The target is a dihydroneopterin aldolase/epimerase domain-containing protein from Bacteria candidate phyla.

Target sequence (residues unprefixed): MLTISGIKLYTNIGISEEERKEKREIDADVSIDADNFVDLKEVYSLIKDTVEGSAYTLIEDVAKRLLSVLVDVYKPNTLTVKVRKPNPPIGGRVDYIECELVYRGDTKTPNL

Starting antibody Fv (heavy chain H: and light chain L:, each numbered sequentially): VH: DVQLQESGPGLVKPSQSLSLTCTVTGYSISSVYGLNWIRQFPGNKLEWMGYILLFGVIDYNPSLKSRISITRDTSKNQFFLQLNSVTTEDTATYYCAIVVKVLEYWGQGTLVTVSA VL: DIVLTQSPTIMSVSPGEKVTLTCSASSSISNALFYWYQQKPGSSPKVWIYSTSNLASGVPARFSGSGSGTSYSLTISSMEAEDAASYFCLQSSSSSRTFGGGTKLELK

All structures and binding changes described here are computational predictions, and none has been checked by experiment.

## Variant 1: H:Val99

Q: H:Val99, in CDR-H3, only grazes Lys75 of the target. What does H:Val99→Thr do?

A: The modelled interface is essentially unchanged, so the starting design remains the current lead. Threonine brushes Asp72 instead. It is close to valine in shape, and its hydroxyl seems to find nothing useful.

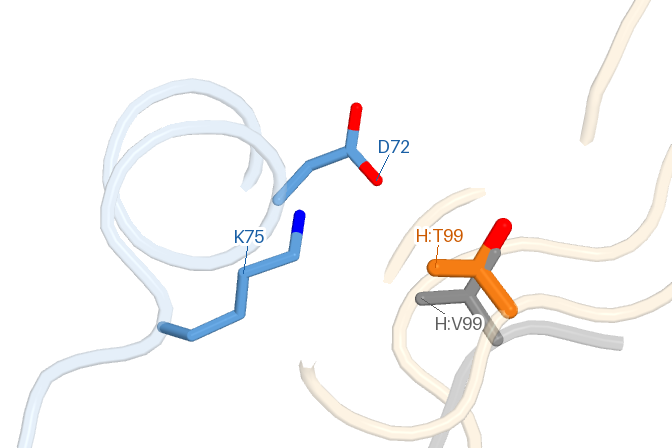
H:Val99→Thr near Asp72 and Lys75, with the old side chain gray, the new one orange and target residues blue. Only one of the repeated predictions is pictured each time, with dashes for its possible hydrogen bonds; the text goes by what most predictions agree on, which may be fewer bonds.

## Variant 2: H:Tyr33 and H:Phe55

Q: H:Tyr33 in CDR-H1 packs against Val71, Asp72, Lys75 and Tyr103, hydrogen-bonding to the last. H:Phe55 in CDR-H2 rests on Lys64 and Leu67. How does H:Tyr33→Met + H:Phe55→Glu fare?

A: The calculation disfavors it. Methionine retains only Val71 and Lys75. Glutamate keeps the phenylalanine's partners and adds a backbone hydrogen bond to Ser68, while L:Ser94 loses its own to Arg65. Removing aromatic surface and placing a charge beside Leu67 could each be costly.

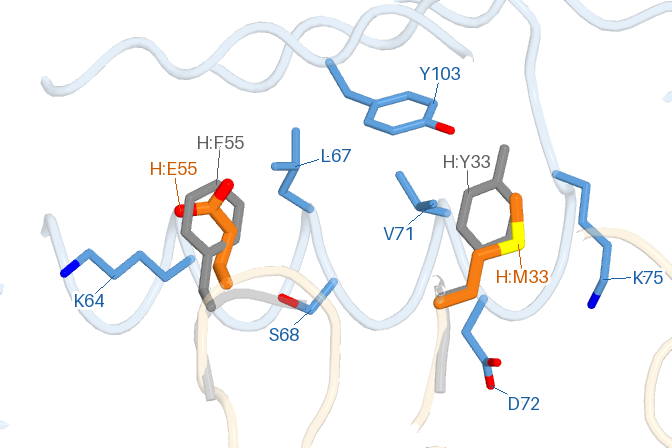
H:Tyr33→Met + H:Phe55→Glu, with Lys64, Leu67, Ser68, Val71, Asp72, Lys75 and Tyr103.

## Variant 3: L:Ser92

Q: L:Ser92 in CDR-L3 lightly touches Asp72. Does L:Ser92→Ala matter?

A: By the score it is a tie, and the lead stays. Alanine has no stable target contact, while elsewhere H:Leu103 settles against Asn111. The serine hydroxyl apparently contributes little.

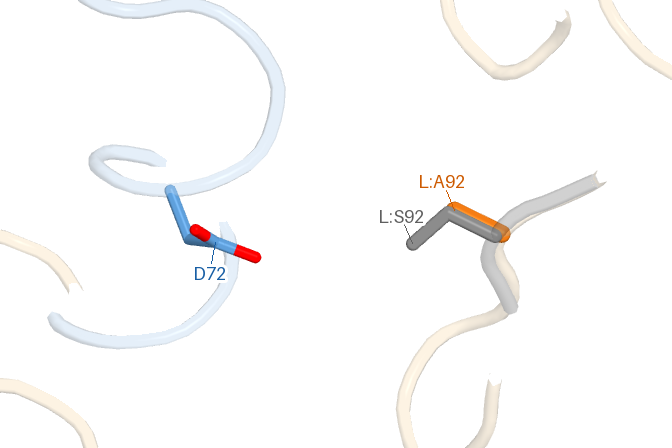
L:Ser92→Ala beside Asp72.

## Variant 4: H:Leu103 and L:Arg97

Q: H:Leu103 in CDR-H3 skims Pro110, and L:Arg97 in CDR-L3 forms a salt bridge with Asp72. What follows from H:Leu103→Thr + L:Arg97→Ser?

A: The modelled interface deteriorates sharply. The complex can no longer be placed reliably, so there are no new contacts to read. Losing the salt bridge is the likelier cause, since serine has neither the charge nor the reach, but the mutations are not tested separately.

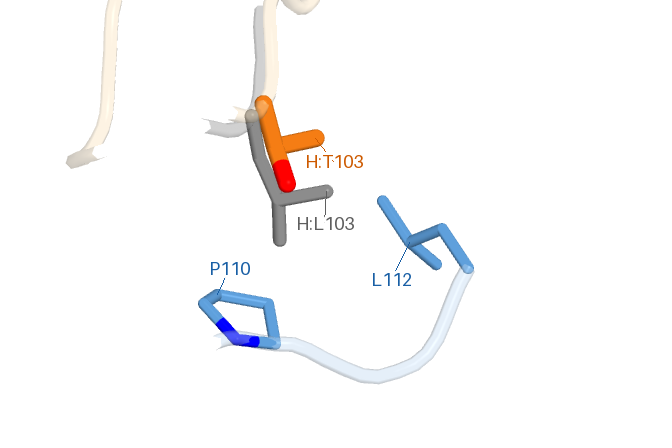
H:Leu103→Thr with Pro110 and Leu112.

## Variant 5: L:Tyr35

Q: L:Tyr35 in CDR-L1 makes glancing contact with Val73 and Lys75. What about L:Tyr35→Arg?

A: It is expected neither to help nor to hurt, and is not kept. Arginine lands near the likewise positive Lys75. Both side chains are flexible, which may soften the repulsion.

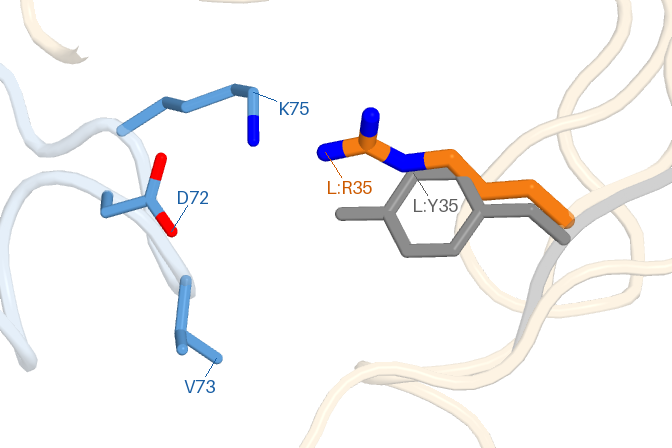
L:Tyr35→Arg with Asp72, Val73 and Lys75.

## Variant 6: H:Tyr27 and H:Leu103

Q: H:Tyr27 in CDR-H1 just reaches Asp106, and H:Leu103 just reaches Pro110. How does H:Tyr27→Ser + H:Leu103→Arg compare with the current lead?

A: The calculation rates them about equal, and the lead stands. Serine loses touch with the target, while arginine lies against Leu112 and hydrogen-bonds to its backbone. Leu112 ends the target chain and may be too mobile to offer much.

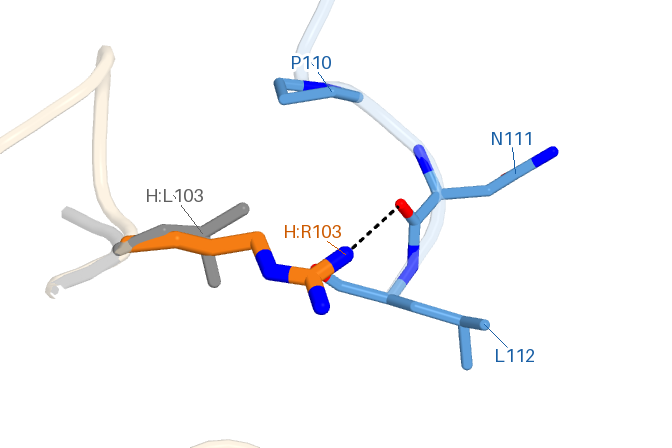
H:Leu103→Arg with Pro110, Asn111 and Leu112.

## Variant 7: L:Leu33

Q: L:Leu33 in CDR-L1 packs against Val73, near the end of a target helix. What is the effect of L:Leu33→Ser?

A: The modelled interface improves, and this becomes the current lead. Serine only brushes Val73, but H:Phe55 gains contact with the target's Leu101. The local contacts do not explain the gain; perhaps a smaller side chain lets the Fv seat differently.

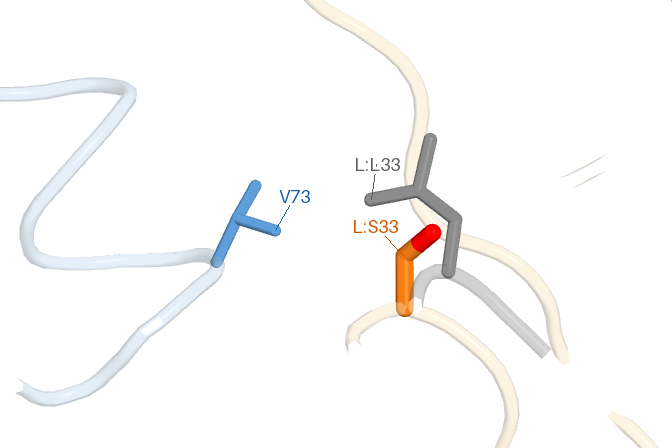
L:Leu33→Ser next to Val73.

## Variant 8: H:Phe55 and L:Ser95

Q: H:Phe55 now covers Lys64, Leu67 and Leu101, while L:Ser95 in CDR-L3 grazes Arg65. Where does H:Phe55→Gly + L:Ser95→Asp lead?

A: It is far inferior by the score, and no trustworthy binding pose emerges. Glycine removes the whole ring from a largely hydrophobic patch and may loosen the loop. That is a plausible cause, although the aspartate could contribute.

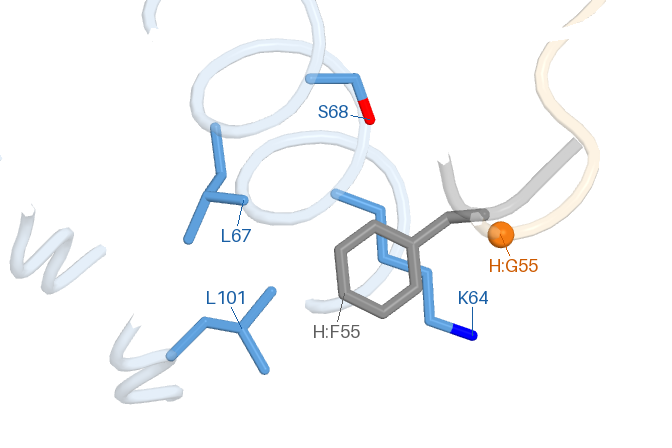
H:Phe55→Gly laid onto the earlier design's pose, with Lys64, Leu67, Ser68 and Leu101.

## Variant 9: H:Asp59 and L:Arg97

Q: H:Asp59 in CDR-H2 makes a salt bridge with Arg65, as L:Arg97 does with Asp72. What happens with H:Asp59→Ser + L:Arg97→Tyr?

A: This pair is expected to hurt. Serine has no lasting contact, and tyrosine offers Asp72 a neutral hydrogen bond. H:Leu53 also slips off Val69, and L:Ser94 off Asp49 and Thr50. The two charge pairs may help align the Fv on the helix, though their separate worth is unknown.

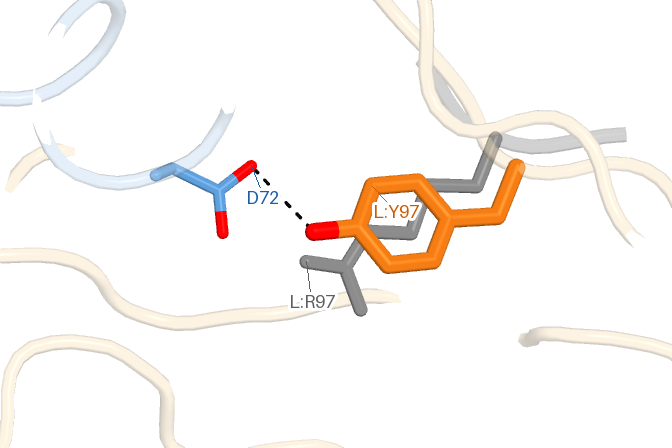
L:Arg97→Tyr with Asp72.

## Variant 10: L:Tyr50

Q: The framework residue L:Tyr50 has only a faint contact with Asn36. Does L:Tyr50→Lys change anything?

A: The variant is disfavored by the calculation. Lysine makes no steady contact, H:Phe55 loses Leu101, and H:Val102 loses Lys75. The effect looks indirect: tyrosine may support the neighboring loops in a way a flexible, charged side chain cannot.

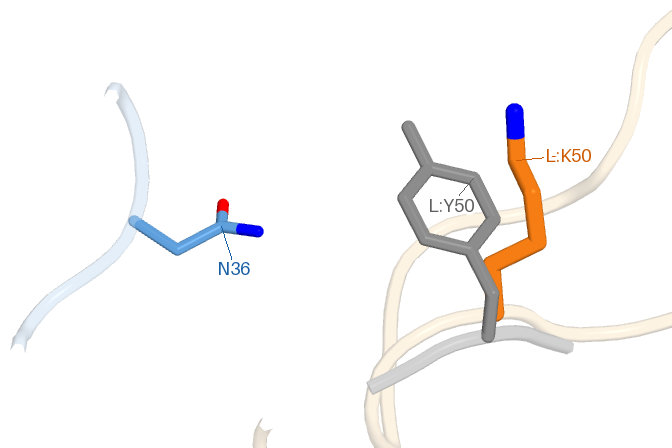
L:Tyr50→Lys with Asn36.

## Variant 11: L:Ser30

Q: L:Ser30 in CDR-L1 sits against Glu42 and hydrogen-bonds to it. How does L:Ser30→Leu turn out?

A: It is superior by the score and takes over as the current lead. Leucine packs against both Glu42 and Leu46, one helical turn apart, and L:Asn31 recovers a backbone hydrogen bond to Glu42 seen in the starting design. Covering Leu46 probably outweighs a serine hydrogen bond for which water can compete.

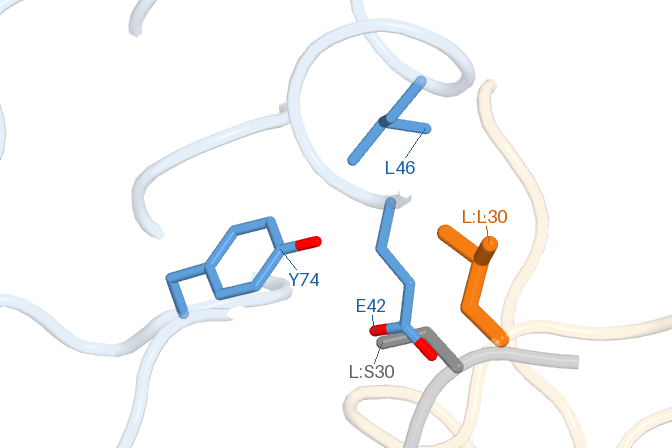
L:Ser30→Leu with Glu42, Leu46 and Tyr74.

## Variant 12: H:Tyr33 and L:Arg97

Q: H:Tyr33 lies against Val71, Lys75 and Tyr103, with a hydrogen bond to Tyr103, and L:Arg97 pairs with Asp72. What does H:Tyr33→Arg + L:Arg97→Leu do?

A: The calculation strongly disfavors it. The new arginine keeps Val71, Lys75 and the hydrogen bond, but leucine has no stable target contact. H:Leu53 also leaves Asp72, while H:Lys101 picks up Leu112. Every variant replacing L:Arg97 has fared worse, suggesting that Asp72 needs its positive partner, though each carried a second mutation.

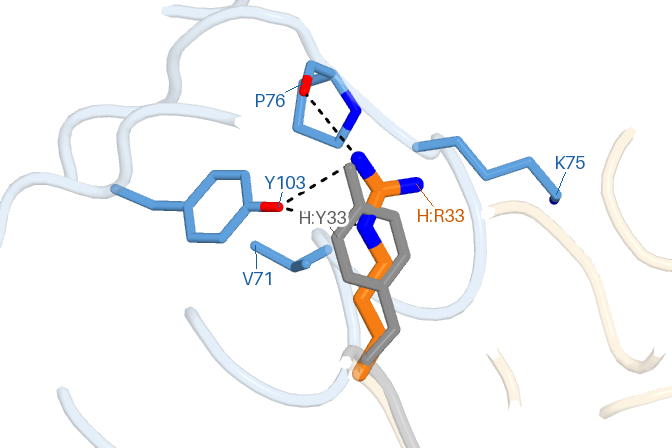
H:Tyr33→Arg with Val71, Lys75, Pro76 and Tyr103.

## Variant 13: H:Leu103

Q: H:Leu103 now brushes Pro110 and Leu112. What comes of H:Leu103→Lys alone?

A: The modelled interface holds level, and the mutation is dropped. Lysine packs against Leu112, as arginine did, again suggesting that a closer hold on the target's tail adds little.

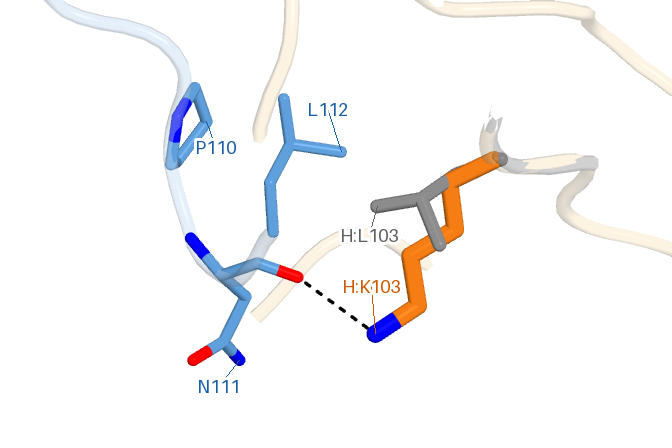
H:Leu103→Lys with Pro110, Asn111 and Leu112.

## Variant 14: H:Val102 and L:Tyr50

Q: H:Val102 in CDR-H3 rests on Lys75, and L:Tyr50 grazes Asn36. How does H:Val102→Ile + L:Tyr50→Leu perform?

A: The score hardly moves, so the lead is retained. Isoleucine keeps Lys75 and adds Leu112, while leucine skims Lys75. Unless the mutations offset each other, position L:50 can do without an aromatic ring, and a hydrophobic replacement suits it better than lysine.

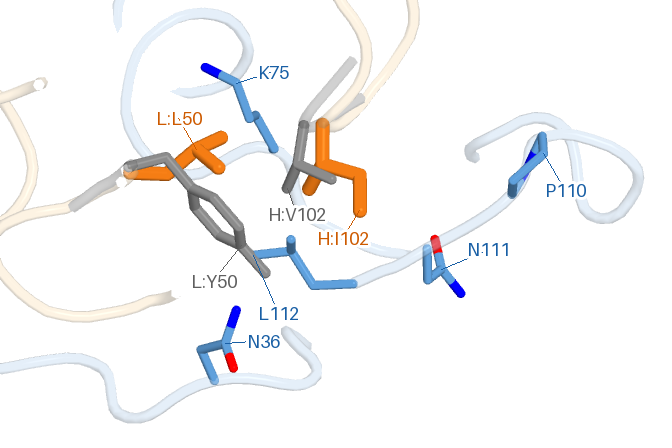
H:Val102→Ile + L:Tyr50→Leu, with Asn36, Lys75, Pro110, Asn111 and Leu112.

## Variant 15: H:Lys101

Q: In the current lead, H:Lys101 of CDR-H3 lightly contacts Lys75, Asn77 and Thr109. Does H:Lys101→Arg make a difference?

A: No real change is expected, and lysine stays. Arginine hydrogen-bonds to Asn77, as lysine did in the starting design, so either long, positive side chain seems adequate.

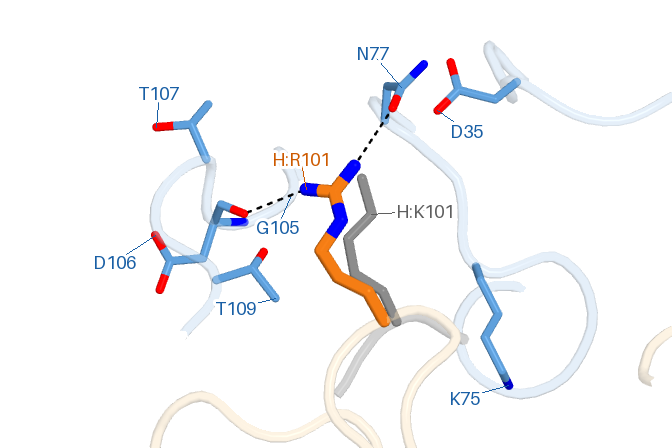
H:Lys101→Arg with nearby target residues including Lys75, Asn77, Asp106 and Thr109.

## Variant 16: H:Leu103 and L:Leu30

Q: H:Leu103 skims Pro110 and Leu112, while L:Leu30 packs against Glu42 and Leu46. What is the result of H:Leu103→Phe + L:Leu30→Ser?

A: The modelled interface deteriorates. Phenylalanine lies against Leu112. Serine restores its hydrogen bond to Glu42 but gives up Leu46, and the L:Asn31 backbone bond disappears. This reverses the gain of variant 11, making serine the likelier cause.

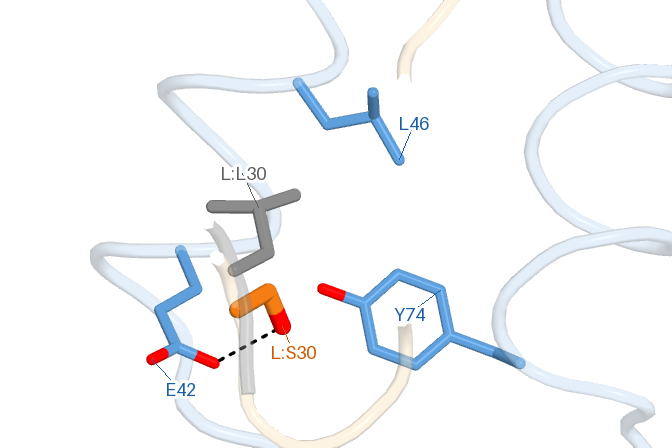
L:Leu30→Ser with Glu42, Leu46 and Tyr74.

## Variant 17: H:Val32 and L:Ser92

Q: H:Val32 in CDR-H1 has no steady target contact, and L:Ser92 just touches Asp72. What does H:Val32→Arg + L:Ser92→Leu bring?

A: The calculation favors it, and it becomes the current lead. Leucine packs against Val73, and arginine brushes Tyr103, Arg104 and Gly105. Meanwhile H:Tyr33 loses its packing on Val71 and Lys75 and its hydrogen bond to Tyr103, and L:Arg97 ends up near the positive Lys75. Leucine may supply hydrophobic contact that serine and alanine are too short to make, but neither mutation can be credited alone.

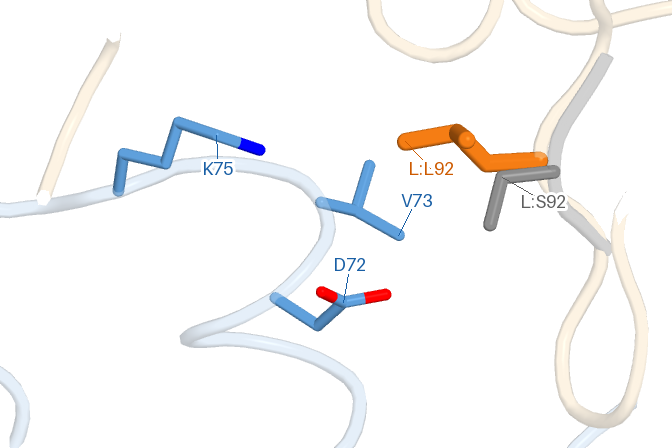
L:Ser92→Leu with Asp72, Val73 and Lys75.

## Variant 18: H:Gly34 and L:Ser95

Q: H:Gly34 in CDR-H1 makes no lasting target contact, and L:Ser95 grazes Arg65. What about H:Gly34→Ser + L:Ser95→Asn?

A: The pair is neutral by the score and is not adopted. The new serine just reaches Asp72, and asparagine stays at the fringe of Arg65. Neither appears to engage the target firmly.

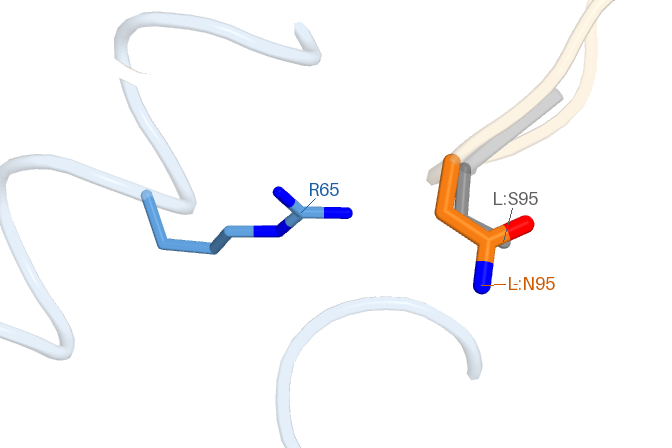
L:Ser95→Asn beside Arg65.

## The final design

Variant 17 is the best overall, carrying H:Val32→Arg + L:Ser30→Leu + L:Leu33→Ser + L:Ser92→Leu. It is far superior to the starting design by the score, and its interface is predicted with confidence.

Final sequence: VH: DVQLQESGPGLVKPSQSLSLTCTVTGYSISSRYGLNWIRQFPGNKLEWMGYILLFGVIDYNPSLKSRISITRDTSKNQFFLQLNSVTTEDTATYYCAIVVKVLEYWGQGTLVTVSA VL: DIVLTQSPTIMSVSPGEKVTLTCSASSSILNASFYWYQQKPGSSPKVWIYSTSNLASGVPARFSGSGSGTSYSLTISSMEAEDAASYFCLQLSSSSRTFGGGTKLELK

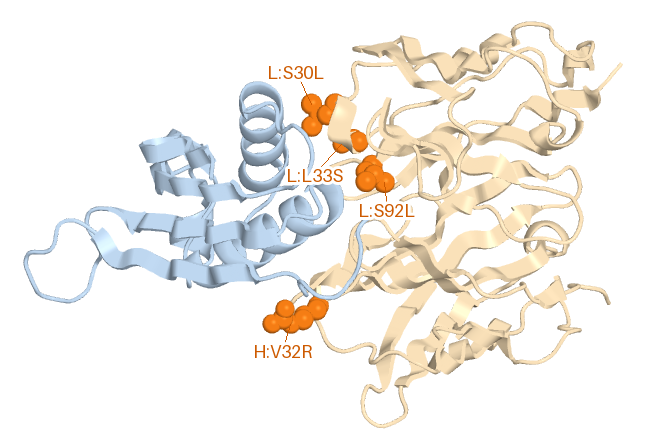
The whole final complex, with the target pale blue, the binder pale orange and side chains that differ from the start as orange spheres.

## What this target wants

The predictions favor a binder centered on the helix from Lys64 to Tyr74, with complementary charges at two points: H:Asp59 opposite Arg65 and L:Arg97 opposite Asp72. Around them, hydrophobic CDR-H2 side chains carry much of the contact. H:Leu53, H:Leu54 and H:Val57 gather around Ser68, and the ring of H:Phe55 covers Lys64, Leu67 and Leu101. Just beyond the helix, H:Val102 rests on Lys75 and H:Lys101 hydrogen-bonds to Asn77.

On the light chain, the calculation prefers leucine at L:30, reaching Leu46 while the neighboring backbone bonds to Glu42, and a small serine over leucine at L:33. It also favors L:Leu92 against Val73, at least in combination with H:Arg32.

The predictions argue against lysine at L:50 and, on evidence from paired mutations only, against removing the salt bridges or the H:Phe55 ring. Extra contacts with the target's C-terminal tail bring no computed benefit.